# Substitutions in a minibinder against a DUF4188 protein

The target was a DUF4188 domain-containing protein from the Terrabacteria group.

Target sequence: MGNQKMKGRYTTPGDRDVTVFVIGMKINKWRAVHKGLPVLIAMPPMIKELSINKELGCMGIQSYIQFPTTMMIQYWNSKEQLLAYAKAPKHLKAWRTFNKRTKGNDAVGIYHETYIVPKGAYESIYVNMPSLGLGKALGTEPVTKATGTANERMGRTAGK

Starting binder sequence: NDDDDDDKKKKKLTPIVLVGAGLANNILANASNGSKEKIDKAYEIAQKIMKILEDLVIDVLSQ

Predicted structure:
């Protein structure tokens, strides 16, 4: 359980740039679970590393499954920190594991998306929700008269 | 009949492994902004789940 619900309407601060990294894995063949599991096993050490070592630049991690796909969203302080982590030993080890387990076959797929989002170009709303996703990464604040609509929430940082 | 039984075991195993591994990652990700103690405990739980899944896959593949 762990994450307590915020009763009422909440949003995130919008006063900083955010780099968003989405990564997912799909098991393409139901018989390929033995090729997919090692890739999944490589994830917890990386999640722990990013969670404990905040100076690496990852501000929050959200994980989801939609069978036969898993997905993780990472909220990074900067593109530079994300790209630097791509060269880190645990990440390289995970990538090598993926290559080894999928060499010459399409049993397991992986994808990622990277978004460089300037301040003022994003918004969020939480209604009776725990703080997850962007709210976990940036923290949350109550909605006010100045932040009641999506345009207002994005416009908070315009010209500032 | 060995091929048929093996296929049925693998077909049932895939959703269990994916959901179980997803749960392990969720537990750890949910703890990611907490204290080091919470993160360490979540990591321990995630690793136990992964070990169970690994043993299950090995058992299925060795039969």

All structures and outcomes below were computed, and none was measured in an experiment.

## 1. Ala29Pro + Tyr43Ser + Leu53Glu

The first mutant, Ala29Pro + Tyr43Ser + Leu53Glu, came out far behind the starting design in the prediction. Originally, binder Ala29 touched target Ile61 and made a backbone hydrogen bond to Lys136. On the binder's second helix, Tyr43 lay against target Pro44, Pro45 and Lys48, and Leu53 against target Leu37.

The mutant could not be placed reliably, so its contacts were unknown. Proline can disrupt a helix, serine lacks a broad ring, and glutamate suits a nonpolar neighbor poorly, so any could have contributed. The starting design remained the incumbent, the best so far.

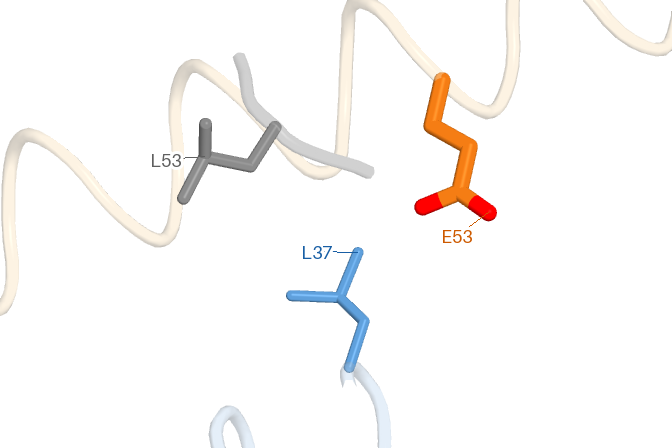
Leu53Glu near target Leu37, overlaid on the earlier pose, with the old side chain gray, the new one orange and the target blue. These views use one predicted model apiece and draw its polar contacts as dashes; only those that persist from model to model count as bonds in the text.

## 2. Leu18Arg + Ile39Lys

Leu18Arg + Ile39Lys also finished far behind in the prediction and was dropped. Binder Leu18 had nestled among target Phe67, Pro68 and Thr70, while binder Ile39 met target Ser51 and Ile52. No dependable arrangement of the complex emerged. The cost of burying charges in place of hydrocarbon side chains was a plausible cause, though neither substitution was tested alone.

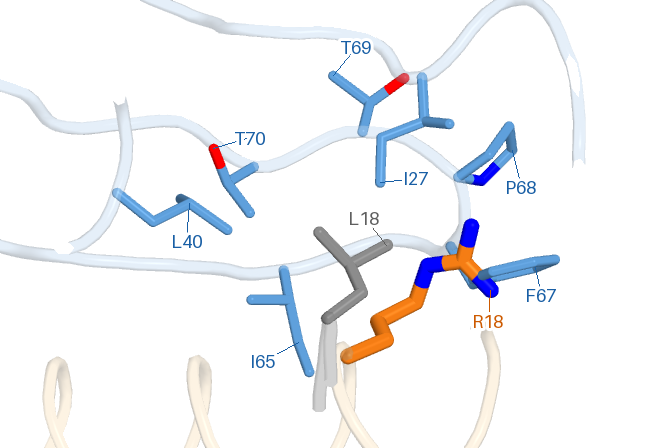
Leu18Arg overlaid on the earlier pose, among target residues including Ile27, Leu40, Phe67 and Pro68.

## 3. Pro15Lys + Leu61Arg

With Pro15Lys + Leu61Arg, the mutant came out ahead in the prediction and became the incumbent. Binder Lys15 rested on target Phe67, as the proline had. Binder Arg61 kept leucine's contact with target His34 and added a hydrogen bond to it. Elsewhere, binder Ala46 reached target Pro44, while binder Val17 and Leu53 lost touch with target Leu37. Removing a proline from the first helix might have helped, as might the new bond.

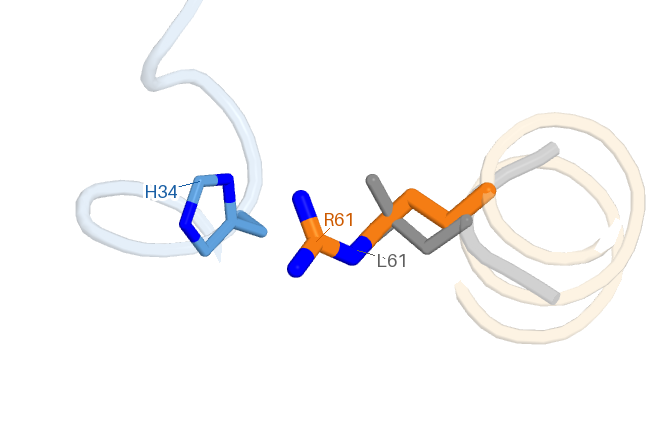
Leu61Arg beside target His34.

## 4. Lys10Tyr

The prediction put Lys10Tyr ahead of the incumbent, and it was carried forward. Lysine at this first-helix position had touched target Trp30, whereas tyrosine lay against both Trp30 and Arg31 of that loop. The salt bridge to target Arg31 passed from binder Asp7 to Asp6, binder Lys11 reached target Phe67, and binder Asn26 lost its hydrogen bond to target Ser63. An aromatic ring probably suited the flat groups of tryptophan and arginine better than a flexible, positive chain did.

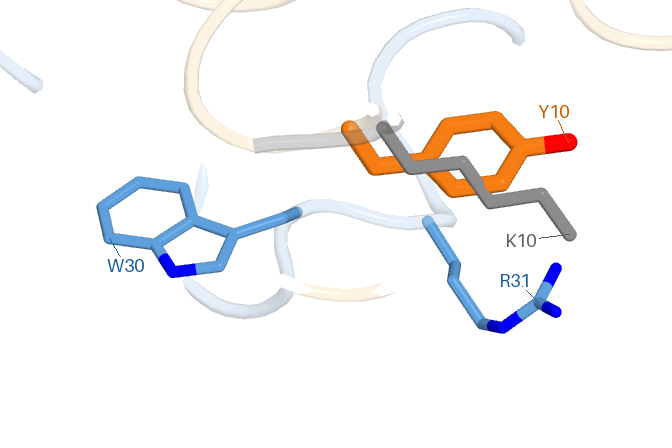
Lys10Tyr with target Trp30 and Arg31.

## 5. Asp6Asn

Asp6Asn came out level with the incumbent in the prediction and was not kept. The neutral amide still touched target Arg31 but gave up aspartate's salt bridge. That charge pair apparently contributed little, as often happens where water competes for both partners.

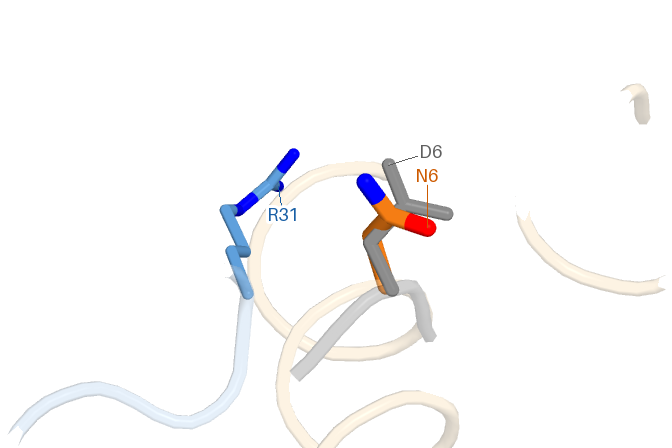
Asp6Asn next to target Arg31.

## 6. Tyr10Glu + Leu28Phe + Ala29Arg

Tyr10Glu + Leu28Phe + Ala29Arg fell far behind in the prediction, leaving the incumbent in place. Binder Glu10 still met target Trp30 and Arg31, and binder Phe28 retained target Pro44, Ile47 and Lys48 as neighbors. Binder Arg29 kept the backbone bond to target Lys136 and reached Gln62. However, binder Asp6 separated from target Arg31, and binder Leu18 from target Leu40.

These modest changes did not readily explain so large a setback. Loss of the ring at position 10 or crowding by the larger residues might have contributed.

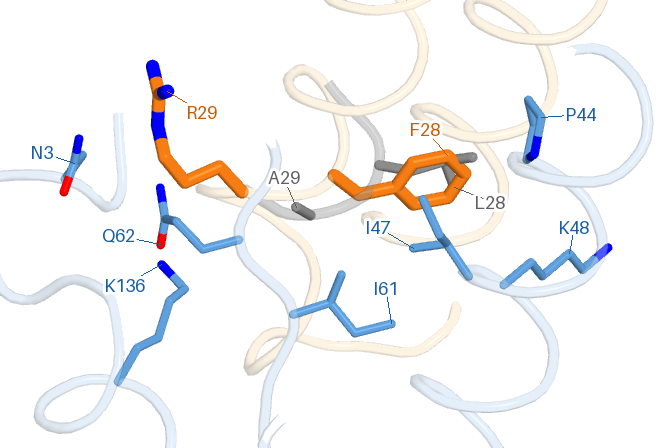
Leu28Phe + Ala29Arg among target residues including Pro44, Ile47, Lys48, Gln62 and Lys136.

## 7. Tyr10Ser

On its own, Tyr10Ser came out behind in the prediction, so tyrosine stayed. Serine still touched target Trp30 and Arg31, but presumably covered much less of them. Binder Asp6 stopped packing against Arg31. The mutant trailed even though binder Asp7 gained a salt bridge to that arginine, and binder Asn26 and Asn33 gained hydrogen bonds to target Ser63 and the Met59 backbone, respectively.

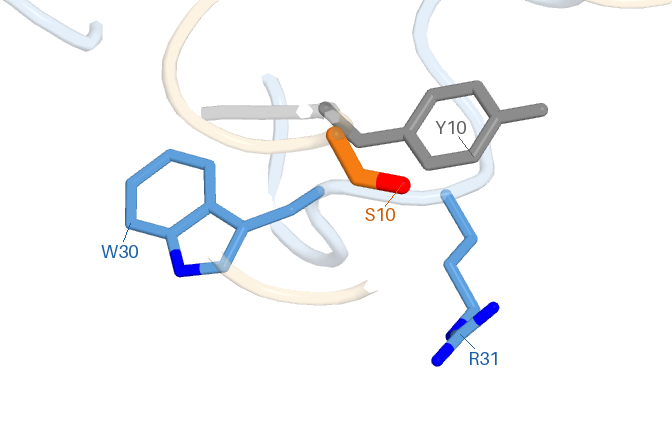
Tyr10Ser with target Trp30 and Arg31.

## 8. Leu18Ile + Tyr43Phe

Leu18Ile + Tyr43Phe roughly tied with the incumbent in the prediction and was set aside. Binder Ile18 kept target Ile27, Phe67, Pro68 and Thr70 but no longer reached Leu40. Binder Phe43 covered the same residues as tyrosine. Elsewhere, binder Asn26 hydrogen-bonded to target Ser63, and binder Glu54 left target Ile41. Both sites seemed to accept a similar hydrophobic shape, and the tyrosine hydroxyl looked dispensable.

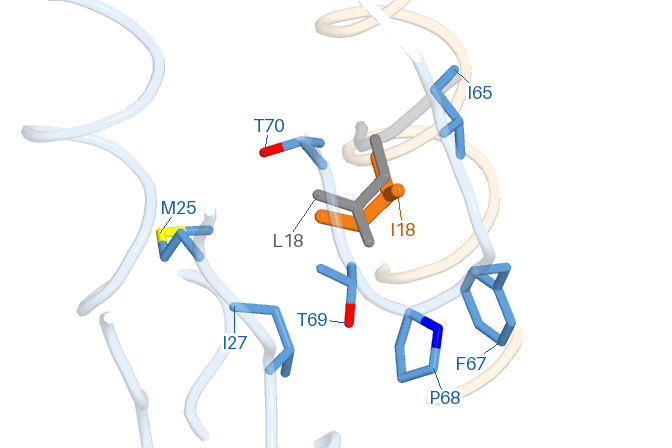
Leu18Ile among target residues including Ile27, Phe67, Pro68 and Thr70.

## 9. Tyr10Leu + Asn26Ser + Asn33Asp

The prediction placed Tyr10Leu + Asn26Ser + Asn33Asp behind, and the incumbent stood. Binder Leu10 retained target Trp30 and Arg31. The replaced asparagines had only grazed the target, whereas Ser26 hydrogen-bonded to the backbone of target Ser63, and Asp33, in the binder's loop, leaned on target Lys136. Binder Asp7 took over the salt bridge to target Arg31 from Asp6, and binder Lys11 lost target Phe67. Leucine may have been a poor stand-in for the ring, but its effect was not isolated.

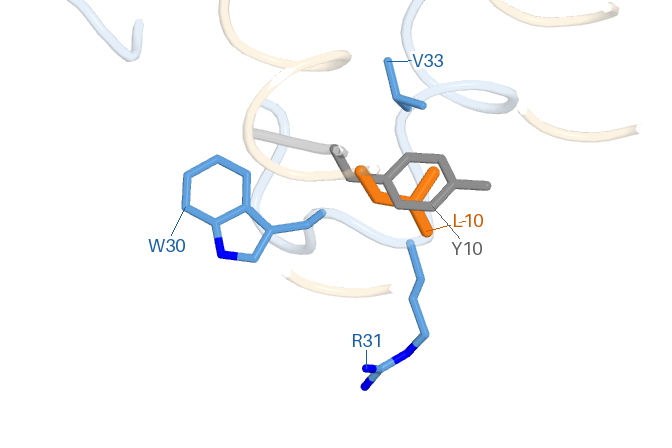
Tyr10Leu near target Trp30, Arg31 and Val33.

## 10. Asp6Ile + Asn25Arg + Ala29Ile

Asp6Ile + Asn25Arg + Ala29Ile came out ahead in the prediction, and all three entered the incumbent. Late in the binder's first helix, Asn25 had touched only target Ile47. Arginine also lay along target Met43 and hydrogen-bonded to the strand residues Ser63 and Thr70. Binder Ile29 preserved the backbone bond to target Lys136 while adding packing against Ile47, Ile61, Gln62 and Ser63.

Binder Ile6 touched target Arg31 without a salt bridge, but binder Asp3 and Asp7 now paired with that charge. Binder Glu54 lost target Ile41. Fuller contact across the target's helix and strands was a likely source of the gain, although no single substitution could be credited.

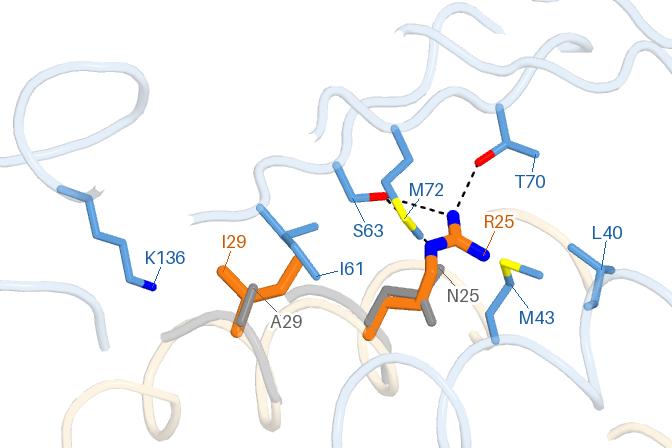
Asn25Arg + Ala29Ile with target residues including Met43, Ile61, Ser63, Thr70 and Lys136.

## 11. Lys11Asn + Lys36Tyr + Tyr43Gln

In the prediction, Lys11Asn + Lys36Tyr + Tyr43Gln landed far behind, and it was discarded. Binder Lys11 had rested on target Trp30 and Phe67, binder Lys36 on target Ile52, and binder Tyr43 on target Pro44, Pro45 and Lys48. The mutant's placement was too uncertain to read new contacts. As in the first mutant, a large setback accompanied loss of the ring at position 43, which suggested, without proving, that the target's prolines favored an aromatic partner.

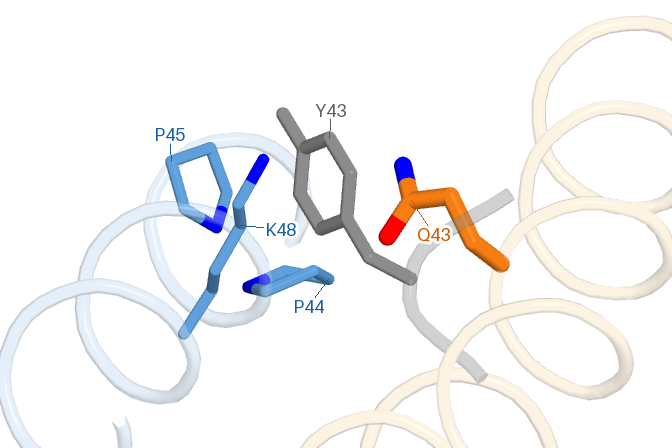
Tyr43Gln overlaid on the earlier pose, beside target Pro44, Pro45 and Lys48.

## 12. Ile6Trp + Asn30Gln

Ile6Trp + Asn30Gln made little difference to the prediction, and the incumbent was retained. Binder Trp6 only brushed target Arg31, against which isoleucine had packed. Binder Gln30, like the asparagine before it, scarcely reached target Lys136. Extra bulk seemed to offer little at these peripheral positions.

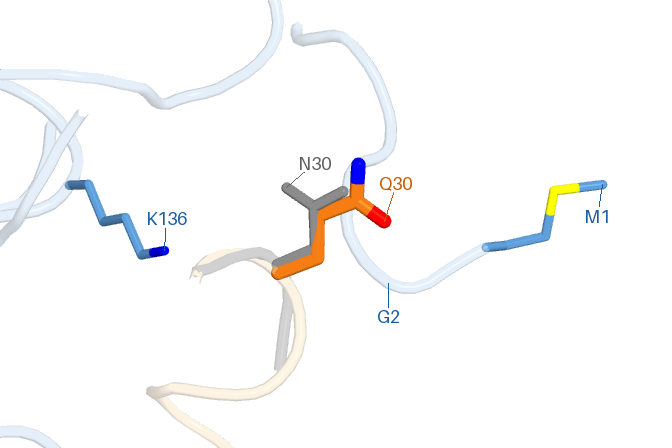
Asn30Gln with target Met1, Gly2 and Lys136.

## 13. Lys11Leu + Lys15Glu

The mutant Lys11Leu + Lys15Glu ran about even in the prediction and was not adopted. Binder Leu11 kept target Trp30 and Phe67, and binder Glu15 stayed against Phe67 despite the reversed charge. These contacts probably relied on the hydrocarbon portions of the side chains more than on their positive tips.

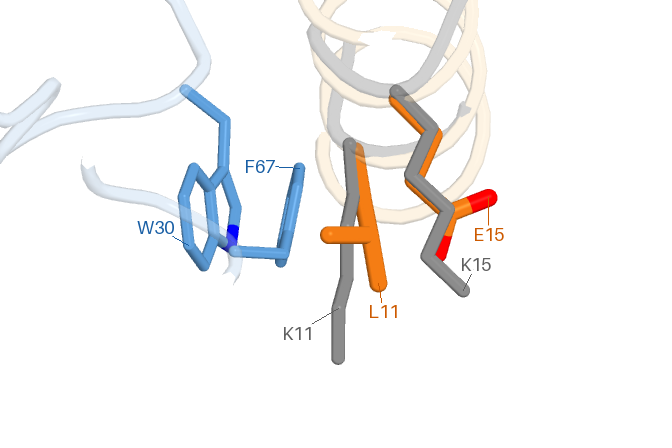
Lys11Leu + Lys15Glu beside target Trp30 and Phe67.

## 14. Arg61Val

Arg61Val came out neither ahead nor behind in the prediction, so arginine remained. Near the end of the binder's second helix, valine lost both the packing and the hydrogen bond with target His34 and found no lasting partner. That interaction therefore seemed to matter little. The third mutant's gain may have owed more to removing Pro15, although the surrounding sequence had since changed.

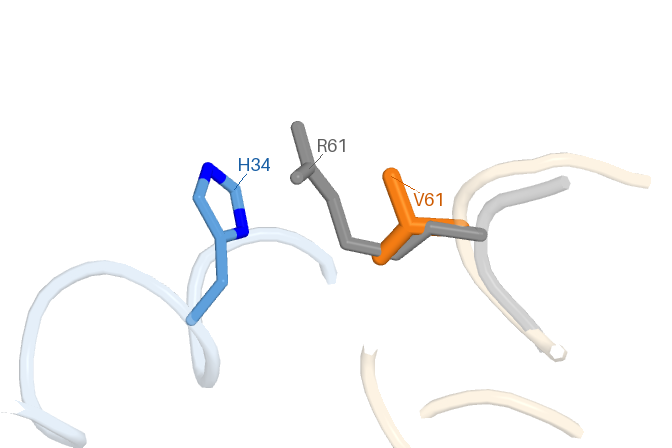
Arg61Val near target His34.

## 15. Tyr10Phe

For Tyr10Phe, the prediction was essentially level, and the incumbent kept its tyrosine. Phenylalanine lay against target Trp30 and Arg31 just as tyrosine had. Serine, with a hydroxyl but no ring, had fallen behind, so the two single substitutions together pointed to the ring as the useful part.

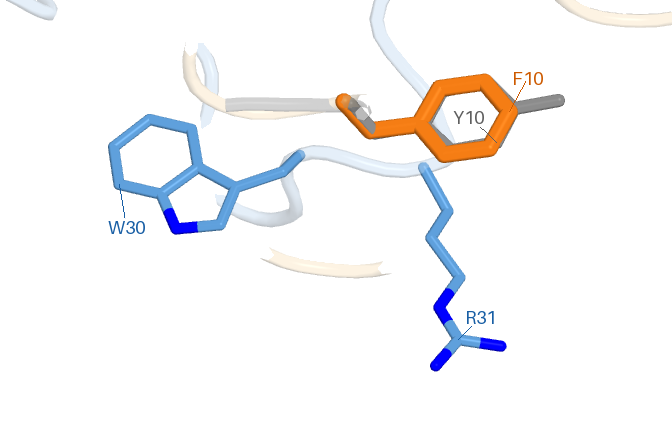
Tyr10Phe with target Trp30 and Arg31.

## 16. Asp7Tyr + Tyr10Arg + Asn26Gln

Asp7Tyr + Tyr10Arg + Asn26Gln ended up behind in the prediction and was not kept. Binder Tyr7 traded the salt bridge with target Arg31 for packing and a hydrogen bond with Trp30. Binder Arg10 still touched that tryptophan but brought a positive charge close to target Arg31, which also lost its contacts with binder Asp3 and Ile6. Binder position 26 continued only to graze target Ser63. Repulsion, lost charge pairs and the missing ring at position 10 were all plausible causes.

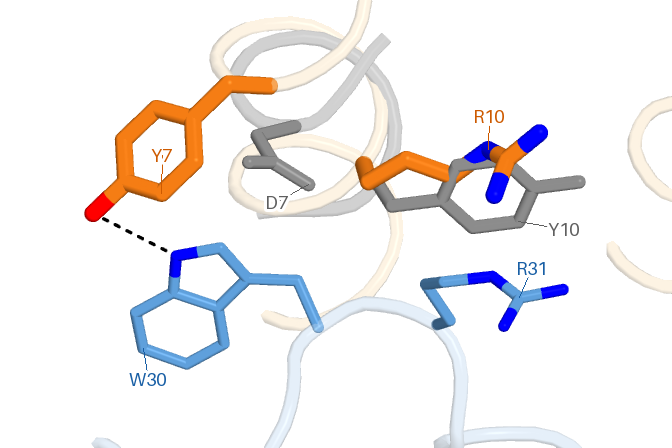
Asp7Tyr + Tyr10Arg beside target Trp30 and Arg31.

## The best design and what the target favored

The tenth mutant was the best overall and came out far ahead of the start in the prediction, with a confidently modelled interface. It carried Asp6Ile + Lys10Tyr + Pro15Lys + Asn25Arg + Ala29Ile + Leu61Arg.

Final binder sequence: NDDDDIDKKYKKLTKIVLVGAGLARNILINASNGSKEKIDKAYEIAQKIMKILEDLVIDVRSQ

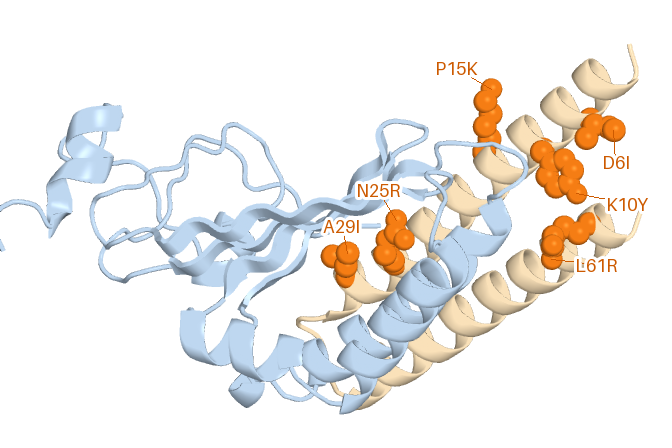
The whole final complex, with the target pale blue, the binder pale orange and side chains that differed from the start as orange spheres.

On the binder's first helix, the predictions favored an aromatic ring at position 10, against target Trp30 and Arg31, and leucine or isoleucine at 18, against target Ile27, Phe67 and Pro68. They also favored binder Arg25 with Ile29, spanning the target's helix at Ile47 and its strand at Ser63. On the second helix, they favored tyrosine or phenylalanine at 43, over target Pro44 and Pro45, and possibly a hydrophobic residue at 39, beside target Ile52. Of these preferences, only that at position 10 rested on single substitutions.

Binder positions 6, 11, 15, 30 and 61 tolerated some variation. The predictions argued against losing the ring at 10 and, less certainly because the changes came in combinations, against proline at 15 or 29, charges at 18, 39 or 53, a nonaromatic polar residue at 43, and a positive side chain close to target Arg31.